Side-chain preferences of a nanobody modelled against a MarR family transcriptional regulator

Target sequence: MIKLKRVYLDAEEEDGFRILVDRLWPRGISKEKAHLDLWLKEIAPSNEARKAFDHVPERFASFAKKYQQELSFEEEKTRAVSELTQLMKEHPVITFVYGAKNEHQNHAVVLKEFIEKEVYK

Starting nanobody (VHH) sequence: DVQLVESGGGLVQAGGSLRLSCAASGFTLSDYHDYWGRQAPGKGREWVSGITSITGATYYADSVKGRFTISRDNAKNTLYLQMNNLKPEDTALYYCARKDILYGGKIYWGQGTQVTVSS

The site on this MarR family regulator was largely helical. In the starting complex, target F73 was surrounded by binder H33, Y35, W47, T52 and Y59, while target E118 was held by T52, I54 and T55 of the binder's CDR2. CDR3 reached target E75, T78 and S82. Residues are numbered sequentially along each chain, not by an antibody scheme.

All structures and binding outcomes were computed, and none was measured experimentally. Each variant was made from, and compared with, the best design up to that point, called the template.

1. The S53R change in CDR2 increased the binder's predicted affinity. Serine had only brushed target E118, whereas arginine reached both E118 and V119, still lightly, and binder Y59 gained a hydrogen bond to target Q68. A long, positively charged side chain may have suited the surroundings of the acidic E118. The variant became the template.

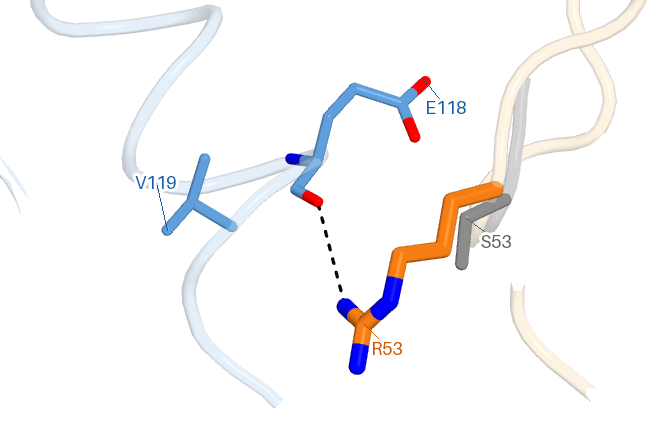
S53R beside target E118 and V119, with the old side chain in gray, the new one in orange and target residues in blue. Here and below, any dashes link polar atoms that lie close in one sampled model; a bond that most other predictions lack is treated as absent in the text.

2. After R53Y, the modelled interface was less stable. Tyrosine grazed target E118 but no longer V119. Binder I54 lost its backbone hydrogen bond to E118 and its packing against target K121, and the bond from binder Y59 to target Q68 disappeared. The ring may have unsettled its neighbours in the loop, and R53 was retained.

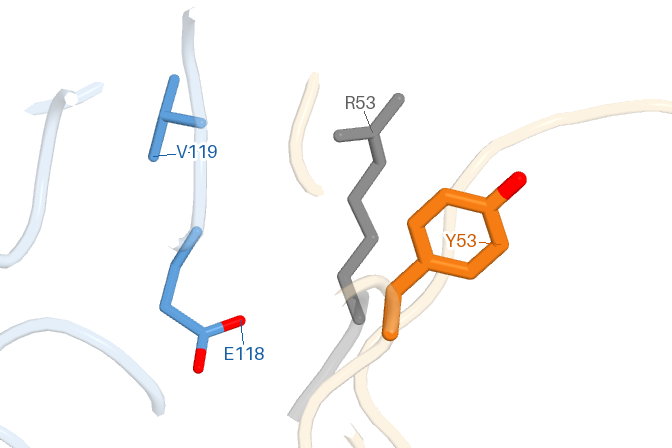
R53Y with target E118 and V119.

3. Comparing Y103N in CDR3 with the template, the predicted advantage went to the variant. Both the aromatic ring and the smaller amide made only marginal contact with target S82, so the contacts did not explain the gain. N103 was carried forward.

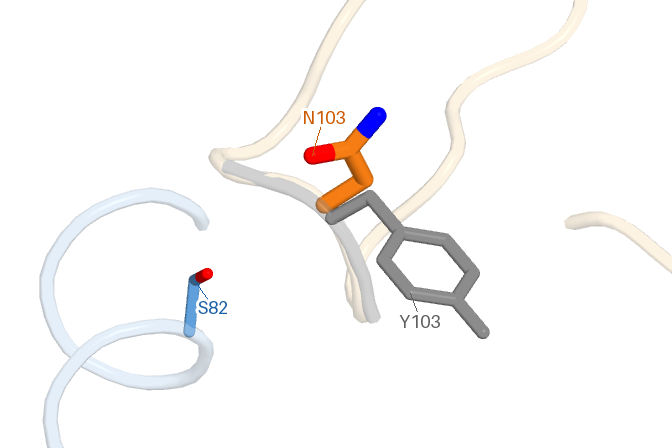
Y103N with target S82.

4. When G104M was made in CDR3, predicted binding stayed about the same. The hydrogen bond to target S82 came from the binder's backbone and survived the change, while the methionine side chain added no steady contact. The template kept glycine.

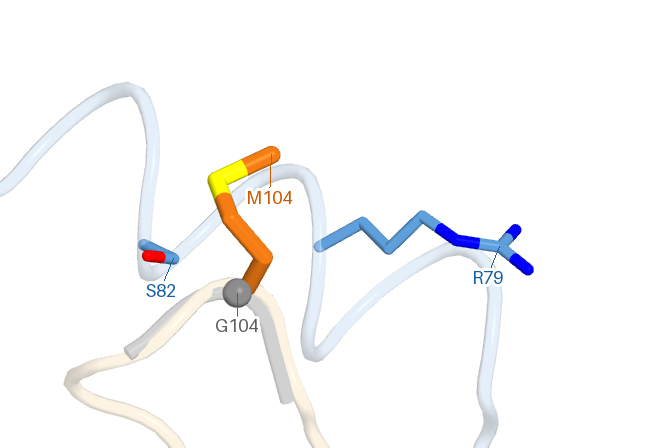
G104M with target R79 and S82.

5. According to the model, H33V in CDR1 likely diminished binding. Histidine had rested against target S72 and F73, but valine reached only F73. Although binder I54 gained contact with target V119, the shorter, nonpolar side chain seemed a poorer match for a hydroxyl and an aromatic ring lying side by side. H33 was kept.

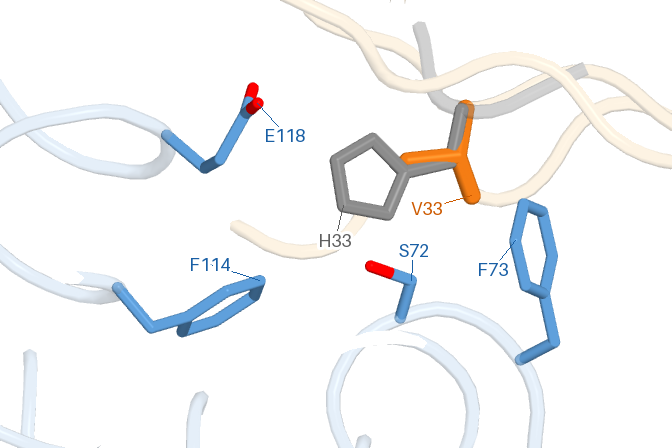
H33V with target S72, F73, F114 and E118.

6. The G105A change in CDR3 left predicted affinity essentially unaltered. Glycine had skimmed target T78 and S82, whereas alanine packed against T78 and R79. Binder I101 also gained a backbone hydrogen bond to target S82, and binder L102 met target T85. These additions brought no evident benefit, and the change was not adopted.

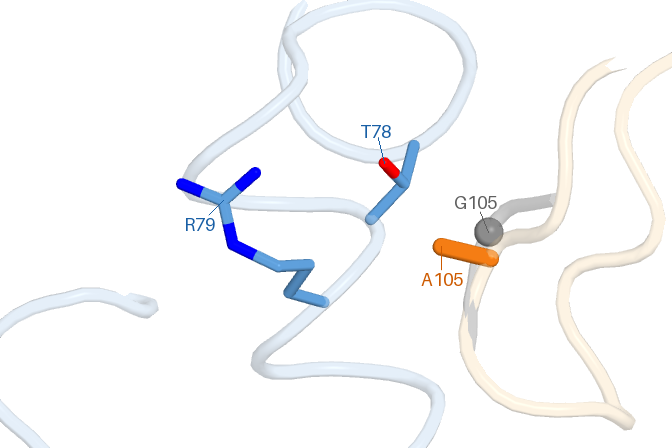
G105A with target T78 and R79.

7. The interface after R53K was predicted to be less stable. In the current template, R53 formed hydrogen bonds to the backbone of target E118 and V119, residues that lysine only brushed. Positive charge alone therefore appeared insufficient, perhaps because arginine's guanidinium group reaches farther and spreads its donors more widely. R53 stayed.

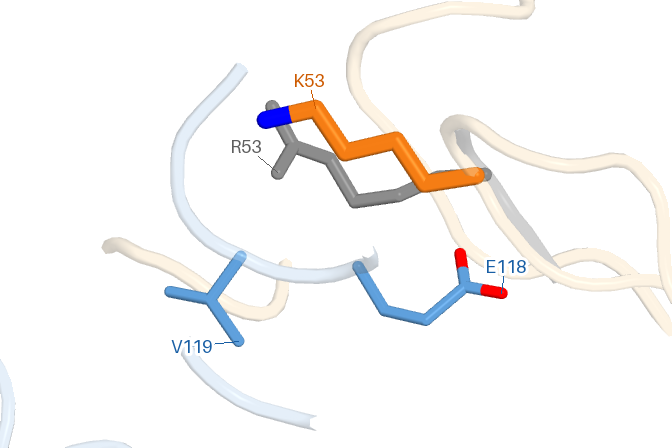
R53K with target E118 and V119.

8. Between D34N in CDR1 and the template, the prediction favoured the variant. Aspartate and asparagine both lay at the fringe of target F73, but binder K99 now packed against that ring, and binder L102 gained a backbone hydrogen bond to target S82. Removing the negative charge may have helped indirectly, by letting CDR3 settle differently. N34 entered the template.

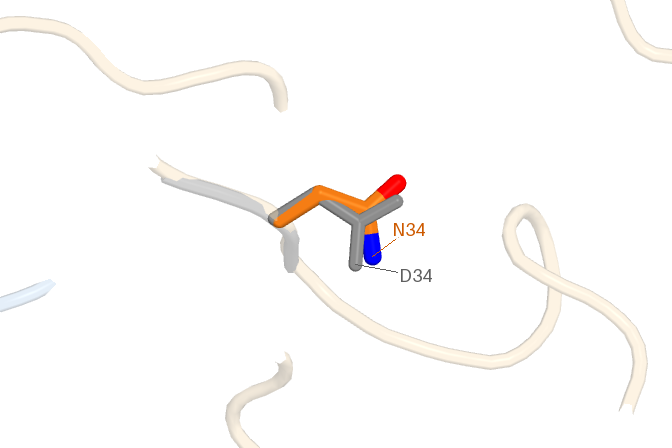
D34N, with no target residue close enough to be drawn.

9. When R53Y was made in this updated template, predicted binding fell sharply. Tyrosine kept a hydrogen bond to the backbone of target V119 but lost the one to E118. Binder I54 also lost its backbone bond to E118, and binder T55 its contact with target K117. New packing, of binder I54 against target V119 and binder I101 against target V81 and F114, evidently did not compensate. The change was discarded.

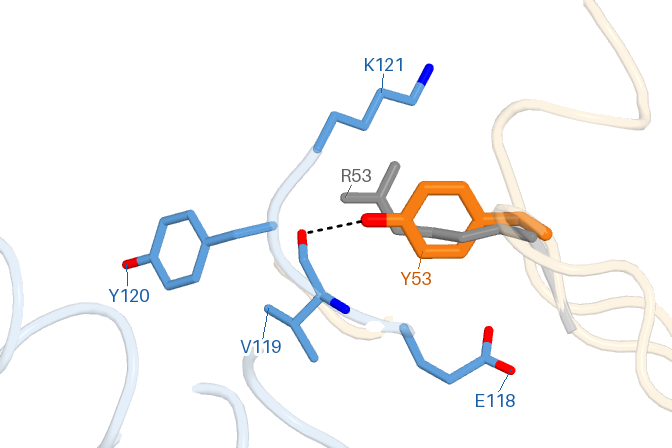
R53Y with target E118, V119, Y120 and K121.

10. The model indicated that N103H likely had little effect on binding. Histidine, like asparagine, scarcely reached target S82, and a new contact between binder H33 and target E118 brought no clear advantage. N103 remained.

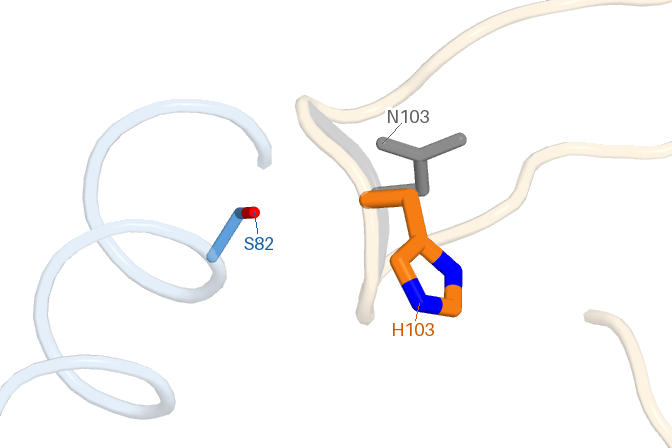
N103H with target S82.

11. The R53N change decreased predicted affinity. The hydrogen bonds to the backbone of target E118 and V119 gave way to a faint contact with E118. Binder I54 gained packing against V119 but lost its backbone bond to E118. Asparagine can donate hydrogen bonds, but was probably too short to replace arginine, which was retained.

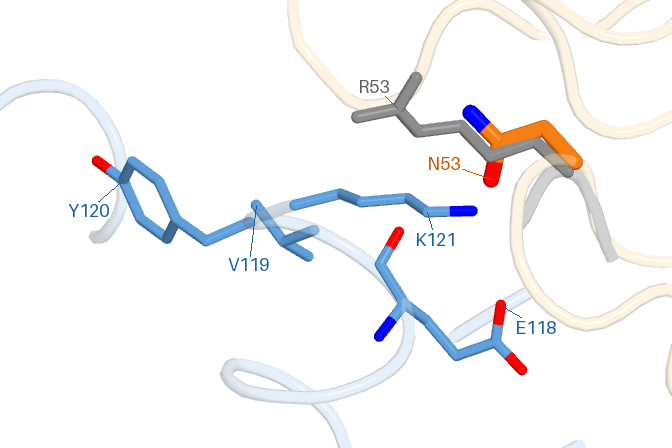
R53N with target E118, V119, Y120 and K121.

12. After D31E/I107D, the modelled interface was more stable. Position 31 in CDR1 had no steady target contact before or after, and position 107 in CDR3 gave up a slight contact with target E75. Binder H33 gained packing against target E118, while binder K99 lost hydrogen bonds to target T78 and the F73 backbone. These contacts did not readily explain the gain, and neither change could be credited alone. Both were carried forward.

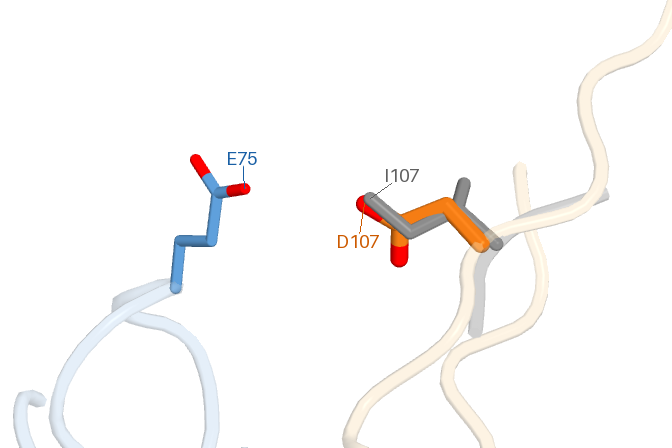
I107D with target E75.

13. Comparing K99P/I101T in CDR3 with the template, the predicted advantage lay heavily with the template. Lysine had packed against target F73 and T78, whereas proline only grazed S72 and T78. Threonine preserved the contact of position 101 with T78. Binder R53 gained packing against target V119, but binder H33 lost contact with target E118, and binder T58 its backbone bond to target K65. Proline may have both removed a useful side chain and constrained the loop, although its effect was not isolated. Neither change was kept.

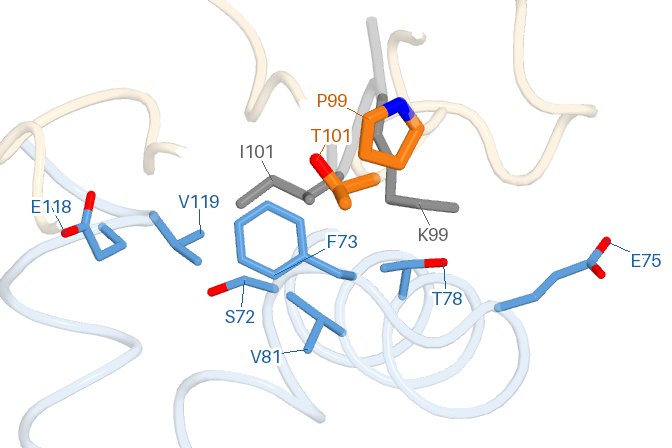
K99P/I101T with target S72, F73, E75, T78, V81, E118 and V119.

14. When R53N was made in the template carrying E31 and D107, predicted binding went down. Arginine's hydrogen bond to the target E118 backbone was reduced to a light touch, and E118 also lost its packing with binder H33 and its bond to the binder I54 backbone. I54 again gained contact with target V119. The result supported a need for reach at this position, and R53 stayed.

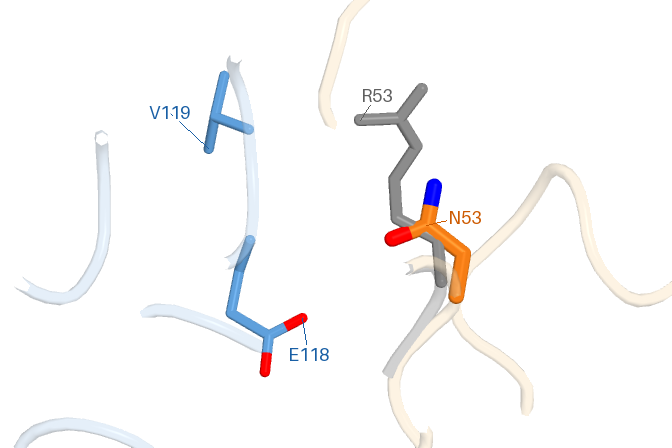
R53N with target E118 and V119.

15. By the model's account, R53G likely weakened binding. Glycine made no steady target contact, and target E118 again lost its bonds to binder positions 53 and 54 and its packing with binder H33. Since removing the side chain was also unfavourable, crowding alone seemed unlikely to explain the other replacements. The template was unchanged.

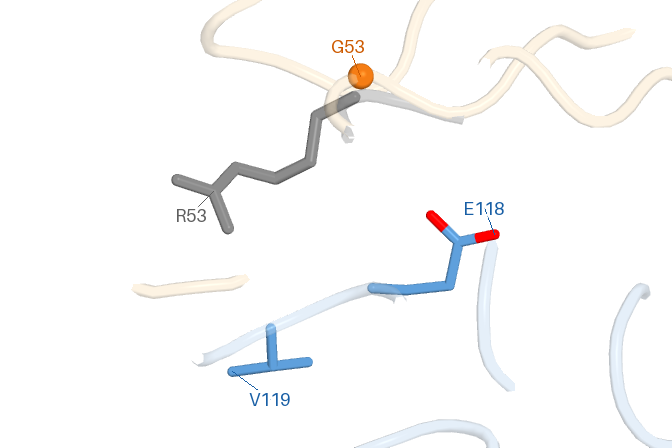
R53G with target E118 and V119.

16. The T55H change in CDR2 lowered predicted affinity. Histidine still lay against target K117 and E118, but traded threonine's side-chain and backbone hydrogen bonds with E118 for a bond to the K117 backbone. Binder H33 lost its E118 contact, and binder I54 and T58 their backbone bonds to target E118 and K65, respectively. A compact hydroxyl side chain probably fitted the glutamate better, and T55 was kept.

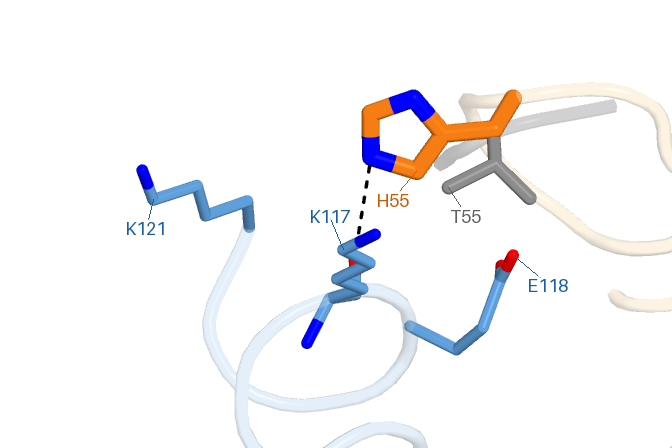
T55H with target K117, E118 and K121.

17. The interface after H33T/I54Y was computed to be less stable. Threonine retained contact with target F73 but not S72 or E118. Tyrosine kept the backbone bond to E118 and spread across target K117 through K121, while binder I101 gained contact with target V119. The loss at position 33 resembled that in H33V and may have outweighed the broader packing, but I54Y was not tested alone. The pair was set aside.

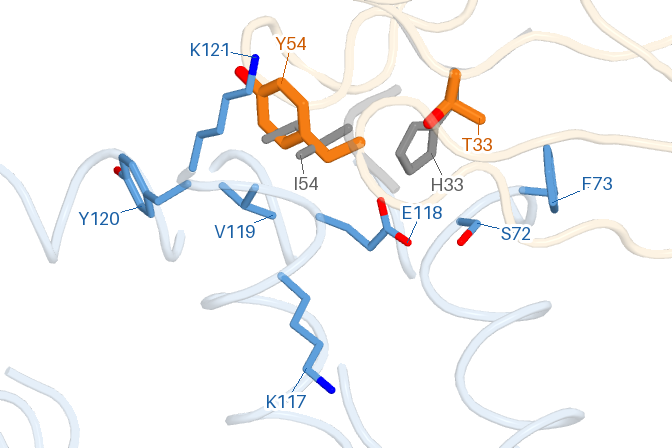
H33T/I54Y with target S72, F73 and K117 through K121.

18. When H33P/T55K was made, predicted binding dropped steeply. Proline contacted only target F73. Lysine kept the packing against target K117 and E118 and the backbone bond to E118, but lacked threonine's side-chain bond. Binder T52 lost both its packing and its hydrogen bond with E118, and binder T58 its backbone bond to target K65. A looser hold on E118 was a plausible cause, although the two changes could not be separated. Neither was adopted.

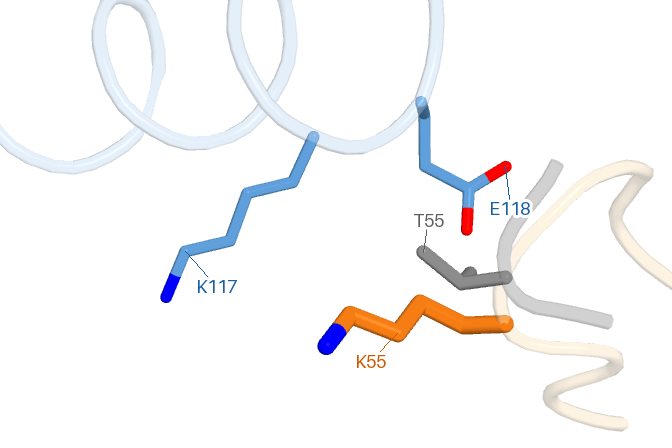
T55K with target K117 and E118.

The best design of the series was variant 12, which carried D31E/D34N/S53R/Y103N/I107D and was predicted to bind far better than the starting nanobody.

Final sequence: DVQLVESGGGLVQAGGSLRLSCAASGFTLSEYHNYWGRQAPGKGREWVSGITRITGATYYADSVKGRFTISRDNAKNTLYLQMNNLKPEDTALYYCARKDILNGGKDYWGQGTQVTVSS

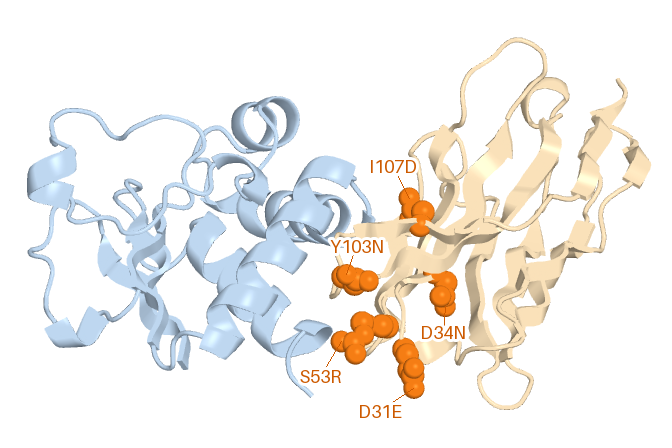
The whole final complex, with the target in pale blue, the binder in pale orange and the side chains that differ from the start as orange spheres.

Taken together, the predictions favoured a binder that enclosed target F73 and supplied hydrogen bonds to target E118. Around F73 lay the rings of binder H33, Y35, W47 and Y59, together with T52 and the long K99 side chain. Histidine at position 33 also reached target S72 and E118. Binder residues 52 to 55 held E118, with threonine hydroxyls at 52 and 55, the backbone at 54, and arginine at 53, where it outranked serine, tyrosine, lysine, asparagine and glycine.

CDR3 met target S82 through the backbones of binder L102 and G104, and this stretch tolerated histidine at 103, methionine at 104 and alanine at 105. The predictions also preferred asparagine to aspartate at binder position 34 and to tyrosine at 103, and favoured E31 with D107 as a pair, although none of these made substantial target contact. They argued against replacing binder R53, shortening H33, putting a larger side chain in place of T55, or making either proline-containing pair of changes. Extra packing did not improve predicted binding in any variant that gave up hydrogen bonds to target E118.